The target was a DUF7793 domain-containing protein from Sinomicrobium.

Target sequence: MNTVTACIENSMAYFWISEGILYVKYKAGTFLGLDNARELTAERLRLQREKPYPVFVDMRKVKNIDRAARCYFAREGSILISAMAIYTPSPQTKAIADFYLLTNIPVVPTQLFENKHSAINYLKSFLQPGY

Starting antibody Fv, numbered sequentially along each chain: VH: DVQLQESGPSLVKPSQTLSLTCSVTGDSILDVMWSWIRKFPGNRLEYMGYVLGDVPMPYNPSLKSRISITRDTSKNQYYLDLNSVTTEDTATYYCANHEDNYWGQGTLVTVSA VL: DIVLTQSPATLSVTPGNSVSLSCRASQSISNHLHWYQQKSHESPRLLIKYTNRLESGIPSRFRGRGRGTRFRLSINSVETEDFGMYFCQQSRGGYYTFGGGTKLEIK

Here is the predicted structure of the unmutated complex.
Amino acid sequence: MNTVTACIENSMAYFWISEGILYVKYKAGTFLGLDNARELTAERLRLQREKPYPVFVDMRKVKNIDRAARCYFAREGSILISAMAIYTPSPQTKAIADFYLLTNIPVVPTQLFENKHSAINYLKSFLQPGY
Amino acid sequence: DVQLQESGPSLVKPSQTLSLTCSVTGDSILDVMWSWIRKFPGNRLEYMGYVLGDVPMPYNPSLKSRISITRDTSKNQYYLDLNSVTTEDTATYYCANHEDNYWGQGTLVTVSA
Amino acid sequence: DIVLTQSPATLSVTPGNSVSLSCRASQSISNHLHWYQQKSHESPRLLIKYTNRLESGIPSRFRGRGRGTRFRLSINSVETEDFGMYFCQQSRGGYYTFGGGTKLEIK
Repeated sequence: MNTVTACIENSMAYFWISEGILYVKYKAGTFLGLDNARELTAERLRLQREKPYPVFVDMRKVKNIDRAARCYFAREGSILISAMAIYTPSPQTKAIADFYLLTNIPVVPTQLFENKHSAINYLKSFLQPGY
Repeated sequence: DVQLQESGPSLVKPSQTLSLTCSVTGDSILDVMWSWIRKFPGNRLEYMGYVLGDVPMPYNPSLKSRISITRDTSKNQYYLDLNSVTTEDTATYYCANHEDNYWGQGTLVTVSA
Repeated sequence: DIVLTQSPATLSVTPGNSVSLSCRASQSISNHLHWYQQKSHESPRLLIKYTNRLESGIPSRFRGRGRGTRFRLSINSVETEDFGMYFCQQSRGGYYTFGGGTKLEIK
């Protein structure tokens, strides 16, 4: 049975949960600084209601992310994330994601995907029993 | 160059299903938010529901048992089905990508015996 | 449901004067309040999102402010093309809602 929460949003992203996976879809032109990263994490945690989830991140529309935000996402901003799949077939945002993986070394299992189905399949191996 | 156009009947009888099509040109419907919004006589606006990419989102609770929003990506189209209509469903129906401020021109649907 | 109450229902103004339109939310919506304009026989048009972010192509005489439950749209030196309906809309709740609208008309 397909279950989808109501979508929540702020000025930077849409958030929803579908079939045990938490989705984050960034809006066009988003620039991520530390305060923005904290706000995004707070919205994600509000949706999670104290439960861990594998997270799918659609980064295709992200304009830039600074060092403070990357450091935050790699560590404190990973609370209650069991794994992350970063989806971006876009060359510009792919370079951002590659740099993040190589330099910030996120504390949760994280992989980059150019194919949405592959990203979702990766995350399915982290689903909780009884989902 | 994104354009949205609503099409469908202008007159529907009570108890029937209202079915509308939104045709999108100039962009793909796969990875953007698309919604149906209606304007009643008296200028009240109401969100009916939306989809985000290939994931249907929850509908307006007042319409939940009557509404279905679907899509055909090969035709780049969204569809609205509203079951069991009454005269209170008479409105101008819009499809929209409100995030990027693209709207169809709207189609008036009158529900009358 | 998050109810948005707009006031006044109708606002009459002479071109060149300034106006302010009010939108009140039934519960806090932080800054998740957006403003639309709809002229006769046209589709709605987004003017301002997230309280005070002016959309591209919208004249700077439009300004938004507010927070929590109280929001205002100001139009400095109203022009003849500004007459029509104005709606606030919130995106904080589980689904979006509109206010009842304010009609801006020539005095």

All structures and binding outcomes here were estimated by computation, and none was measured.

## Variant 1: light R92L

Light R92, in CDR-L3, formed a salt bridge with target E43 and lay against the like-charged R46. With leucine in its place, predicted binding fell sharply, and the starting design remained the parent. No reliable complex could be modelled. Leucine cannot pair with a carboxylate, so losing the E43 bridge probably outweighed any relief from repulsion by R46.

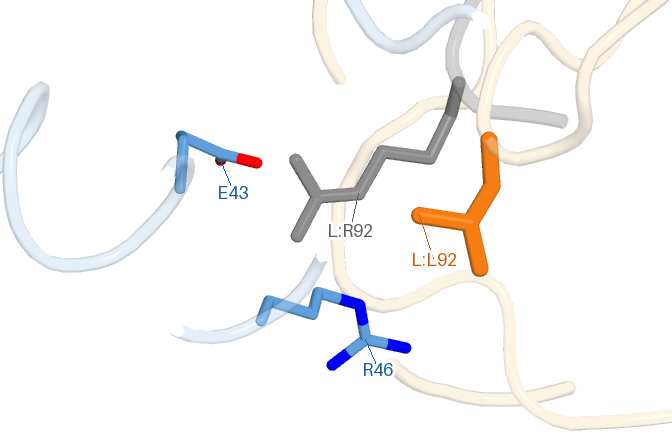
Light R92L beside target E43 and R46, with the old side chain gray, the new one orange and target residues blue. The close-ups each come from a single predicted structure, whose polar contacts are dashed; the description keeps to bonds found in a majority of the models.

## Variant 2: heavy M57W

Heavy M57, in CDR-H2, rested on target C7 and W16. Tryptophan here was a probable wash for affinity and was not kept. The indole held those contacts and reached target Y14, while heavy P58 picked up target C7 and heavy E99 paired with target K61. The site apparently had room for a larger group without rewarding it.

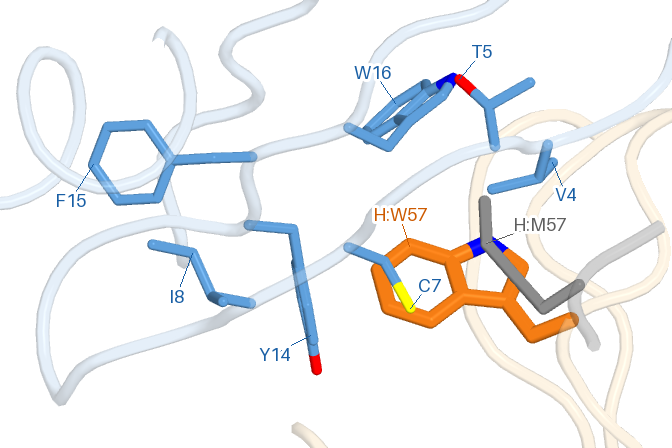
Heavy M57W with target V4, C7, Y14 and W16.

## Variant 3: heavy M33F and M57I

Heavy M33, in CDR-H1, packed against target Y14, and heavy M57 against C7 and W16. Swapping in phenylalanine and isoleucine, respectively, left a weaker predicted binder, so the parent stood. F33 touched target C7 and Y14, but I57 only grazed V4 and C7. Heavy L52 lost its packing on Y14, and heavy E99 its hydrogen bond to it, though E99 gained a bridge to target K61. Poorer coverage of the aromatic patch may explain the drop, but neither replacement could be blamed separately.

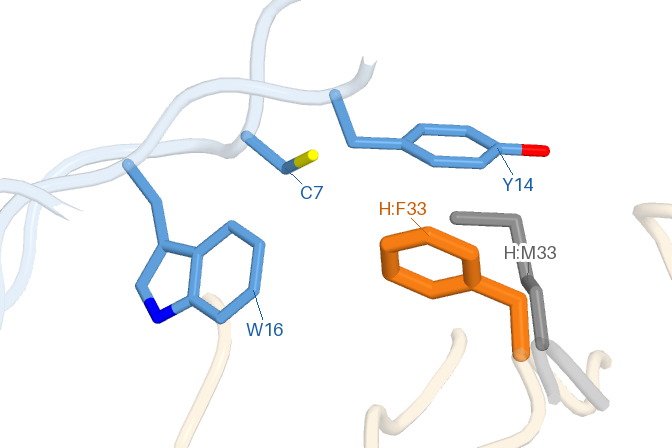
Heavy M33F with target C7, Y14 and W16.

## Variant 4: heavy L52F

Heavy L52, in CDR-H2, lay across target Y14, W16 and K25. Under L52F, predicted affinity hardly moved, and leucine stayed. The ring preserved those contacts and added target C7, which heavy M33 and the side chain of heavy Y50 also reached. Leucine probably already supplied the useful hydrophobic packing.

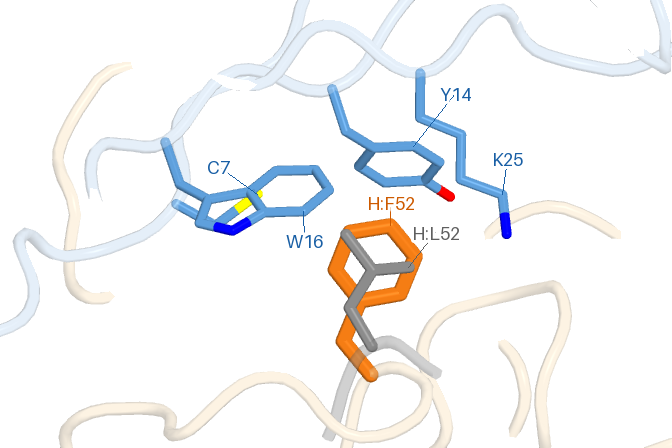
Heavy L52F with target C7, Y14, W16 and K25.

## Variant 5: heavy G53E

Heavy G53, also in CDR-H2, had no persistent contact with the target. When it became glutamate, predicted binding went up, and this variant became the parent. E53 packed against target K25 and formed salt bridges with K25, R60 and K116. A carboxylate suits such a basic cluster, and the attraction seems to have outweighed the nearby negative charge of target D58.

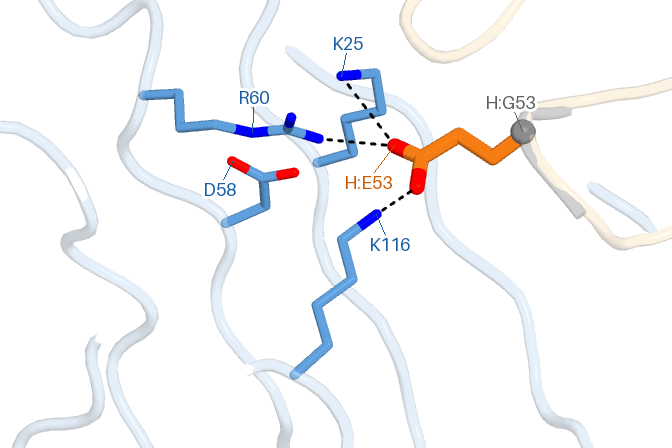
Heavy G53E with target K25, D58, R60 and K116.

## Variant 6: heavy M33W

Heavy M33, which packed on target Y14, was replaced by tryptophan. This was a probable impairment to binding and was dropped. W33 still touched Y14 but found no new partner, while heavy E53 lost its packing on target K25 and light S91 its hydrogen bond to target E9. The rigid indole may have shifted the fit of both chains.

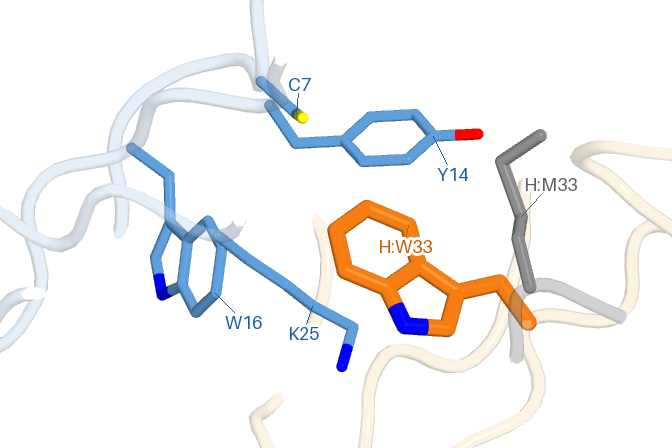
Heavy M33W with target C7, Y14, W16 and K25.

## Variant 7: light R92L with heavy E53 present

In the new parent, light R92 still bridged to target E43 and lay against R46. Swapping in leucine again gave a weaker predicted binder, and arginine stayed. This time a complex could be modelled, with L92 merely brushing R46. The E43 bridge was gone, as were the hydrogen bonds from light Y50 to target K27 and light S91 to target E9, suggesting that the arginine helped seat the light chain.

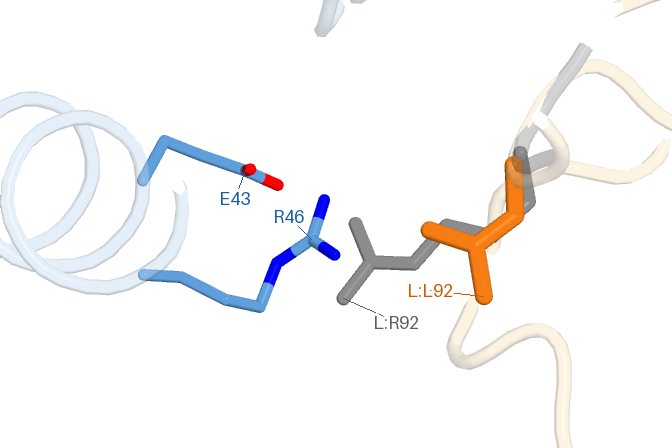
Light R92L with target E43 and R46.

## Variant 8: heavy L52P and light S91L

Heavy L52 covered target Y14, W16 and K25, while light S91, in CDR-L3, hydrogen-bonded to target E9. Under L52P and S91L together, predicted affinity moved downward, and neither was kept. P52 lost steady contact, and L91 touched E9 without being able to hydrogen-bond through its side chain. Heavy E53 and M57 lost their packing on K25 and W16, respectively. New contacts from heavy D54 to target K116 and heavy P56 to target V4 apparently did not compensate. Either replacement could have been responsible.

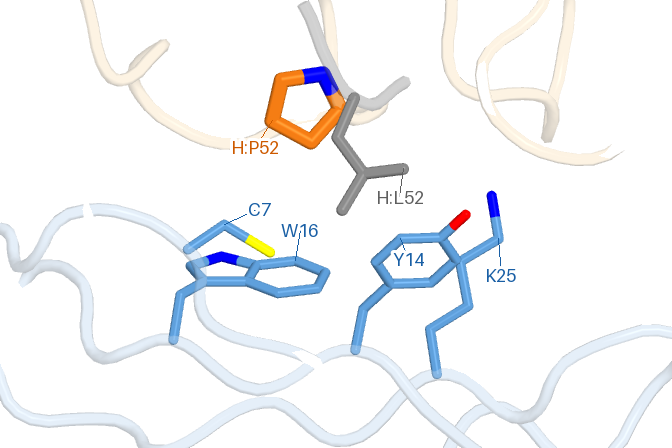
Heavy L52P with target C7, Y14, W16 and K25.

## Variant 9: heavy D31A and L52W

Heavy D31, in CDR-H1, formed a salt bridge with target R60 and backbone hydrogen bonds with K25 and K61, while heavy L52 sat on Y14, W16 and K25. With D31A and L52W together, predicted binding dropped steeply, and the parent stood. No convincing binding mode emerged. Alanine removed a charge facing the basic cluster, and tryptophan may have been too large where phenylalanine had fitted, but the effects could not be separated.

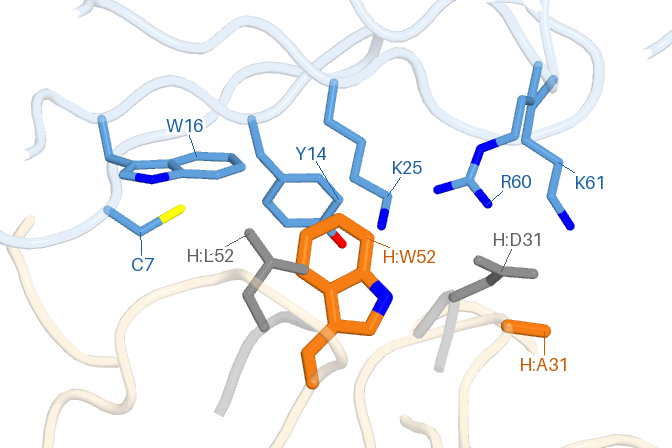
Heavy L52W and D31A with target Y14, W16, K25, R60 and K61.

## Variant 10: light Y50H

Light Y50, in CDR-L2, hydrogen-bonded to target E9, K27 and the backbone of N10, and packed on N10 and S11. Histidine here meant a probable large impairment, so tyrosine stayed. H50 retained all of these contacts except the bond to E9. The shorter side chain may have been unable to reach that carboxylate, though so small a change in contacts did not fully explain the size of the loss.

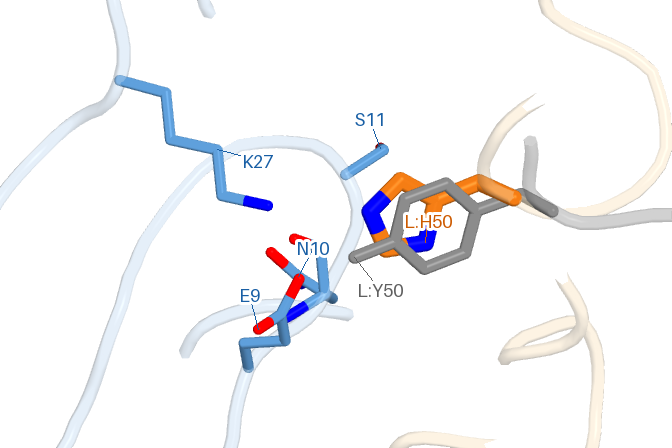
Light Y50H with target E9, N10, S11 and K27.

## Variant 11: heavy P56V

Heavy P56, in CDR-H2, made only glancing contact with target V4. Swapping in valine produced a stronger predicted binder, which became the parent. V56 packed on target M1 and T3 and formed backbone-to-backbone hydrogen bonds with N2 and V4. Heavy V51 and framework R71 also closed on M1. Proline lacks an amide hydrogen, whereas valine has one and favors an extended backbone, which probably let the loop pair like a strand with the target's N-terminus.

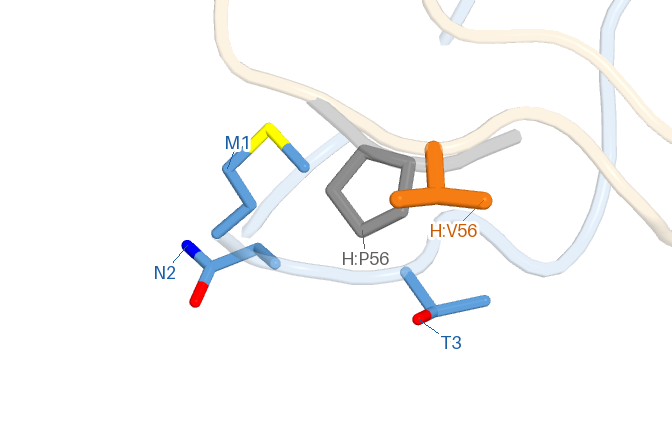
Heavy P56V with target M1, N2 and T3.

## Variant 12: heavy V56L and light Y50F

Heavy V56 held the target's N-terminus, and light Y50 hydrogen-bonded to target E9, N10 and K27. Under V56L and Y50F together, predicted affinity declined, and both were discarded. L56 kept the backbone pairing and M1 contact but lost T3. F50 packed on E9, N10 and S11 without hydrogen bonds, and heavy M33 regained target Y14. The missing hydroxyl was a plausible cause, although the leucine may have contributed.

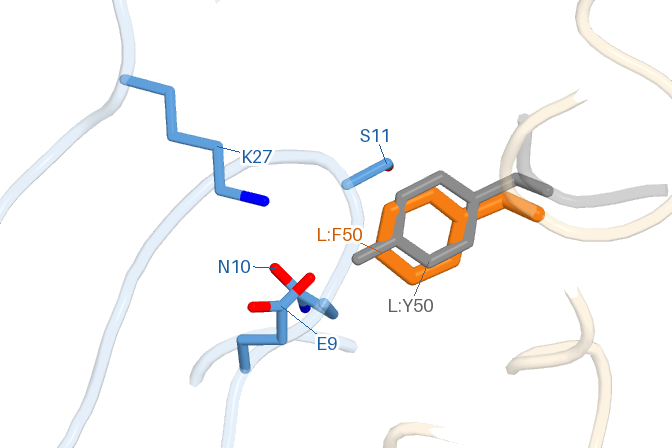
Light Y50F with target E9, N10, S11 and K27.

## Variant 13: heavy V56A and light Y50N

The same residues, heavy V56 against target M1 through V4 and light Y50 against target E9 through S11 and K27, became alanine and asparagine. With this pair, predicted binding went far down, and the parent was retained. The complex could not be placed with confidence. Shortening both side chains may have loosened separate anchors at once, but their shares were unknown.

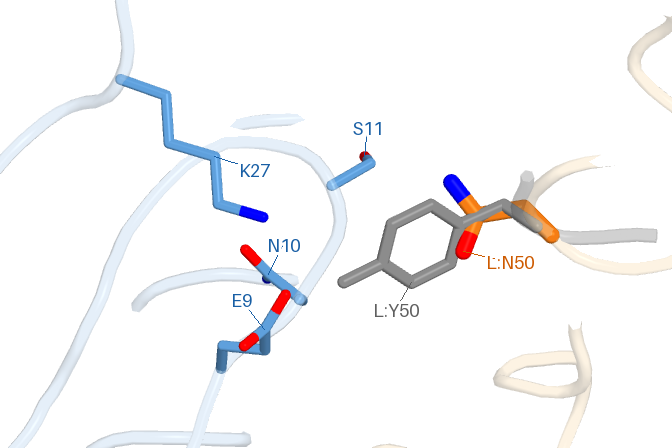
Light Y50N with target E9, N10, S11 and K27.

## Variant 14: light H32N and G94P

Light H32, in CDR-L1, rested on target N10, while light G94, in CDR-L3, had no lasting contact. Asparagine and proline, respectively, were a probable improvement, and both entered the parent. N32 hydrogen-bonded to the backbone of target E9, P94 just touched target C7, and heavy M57 gained packing on target V4. The amide may have fitted the target's backbone better, and proline may have stiffened its loop, but neither was tested alone.

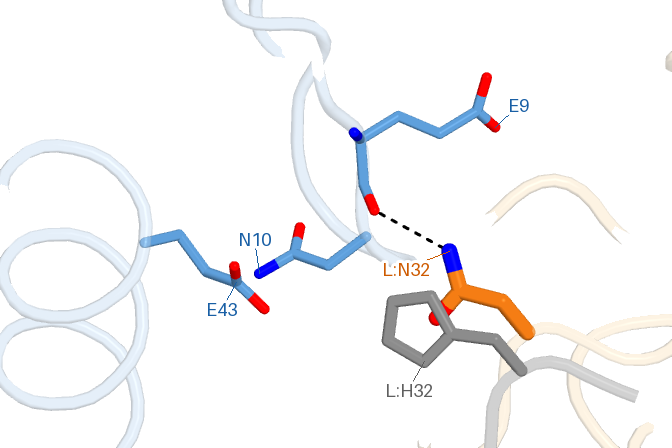
Light H32N with target E9, N10 and E43.

## Variant 15: heavy V56Y

Heavy V56 packed on target M1 and paired with the backbone of N2 and V4. Swapping in tyrosine left a weaker predicted binder, so valine stayed. Y56 only skimmed N2 and V4, without the backbone bonds. Heavy V51 and R71 lost M1, and heavy P58 lost target C7. An amide hydrogen was evidently not enough, and the bulky ring probably prevented close pairing.

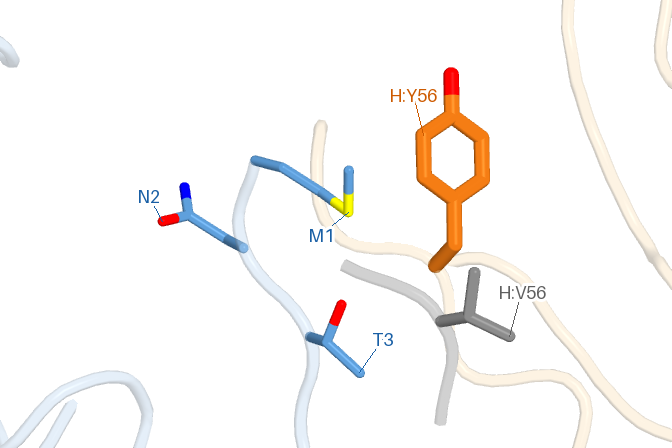
Heavy V56Y with target M1, N2 and T3.

## What the predictions favored

The best design was variant 14, carrying heavy G53E and P56V with light H32N and G94P. Its interface was modelled confidently, and its predicted binding was far better than that of the starting design.

Final sequence: VH: DVQLQESGPSLVKPSQTLSLTCSVTGDSILDVMWSWIRKFPGNRLEYMGYVLEDVVMPYNPSLKSRISITRDTSKNQYYLDLNSVTTEDTATYYCANHEDNYWGQGTLVTVSA VL: DIVLTQSPATLSVTPGNSVSLSCRASQSISNNLHWYQQKSHESPRLLIKYTNRLESGIPSRFRGRGRGTRFRLSINSVETEDFGMYFCQQSRGPYYTFGGGTKLEIK

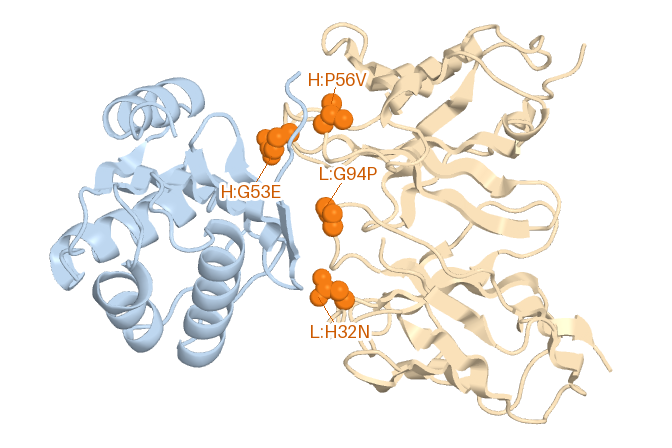
The final complex, with the target pale blue, the binder pale orange and side chains that differ from the start as orange spheres.

On the heavy chain, the predictions favored an acid at 53 facing target K25, R60 and K116, and a compact valine at 56 pairing with the target's N-terminus. The patch around target C7, Y14 and W16 suited hydrophobic residues, with leucine or phenylalanine at heavy 52 and methionine or tryptophan at heavy 57. Heavy E99, never varied, engaged target Y14 and K27.

On the light chain, they favored tyrosine at 50 for hydrogen bonds to target E9, N10 and K27, and arginine at 92 opposite target E43. Light N32 and P94 were supported only as a pair, while the unvaried light Y96 also bonded to E9.

The replacements to avoid, by these predictions, were tryptophan at heavy 33, tyrosine or a return to proline at heavy 56, histidine at light 50 and leucine at light 92. Overall, this target favored complementary charges and well-placed hydrogen bonds, while extra aromatic bulk brought no predicted gain.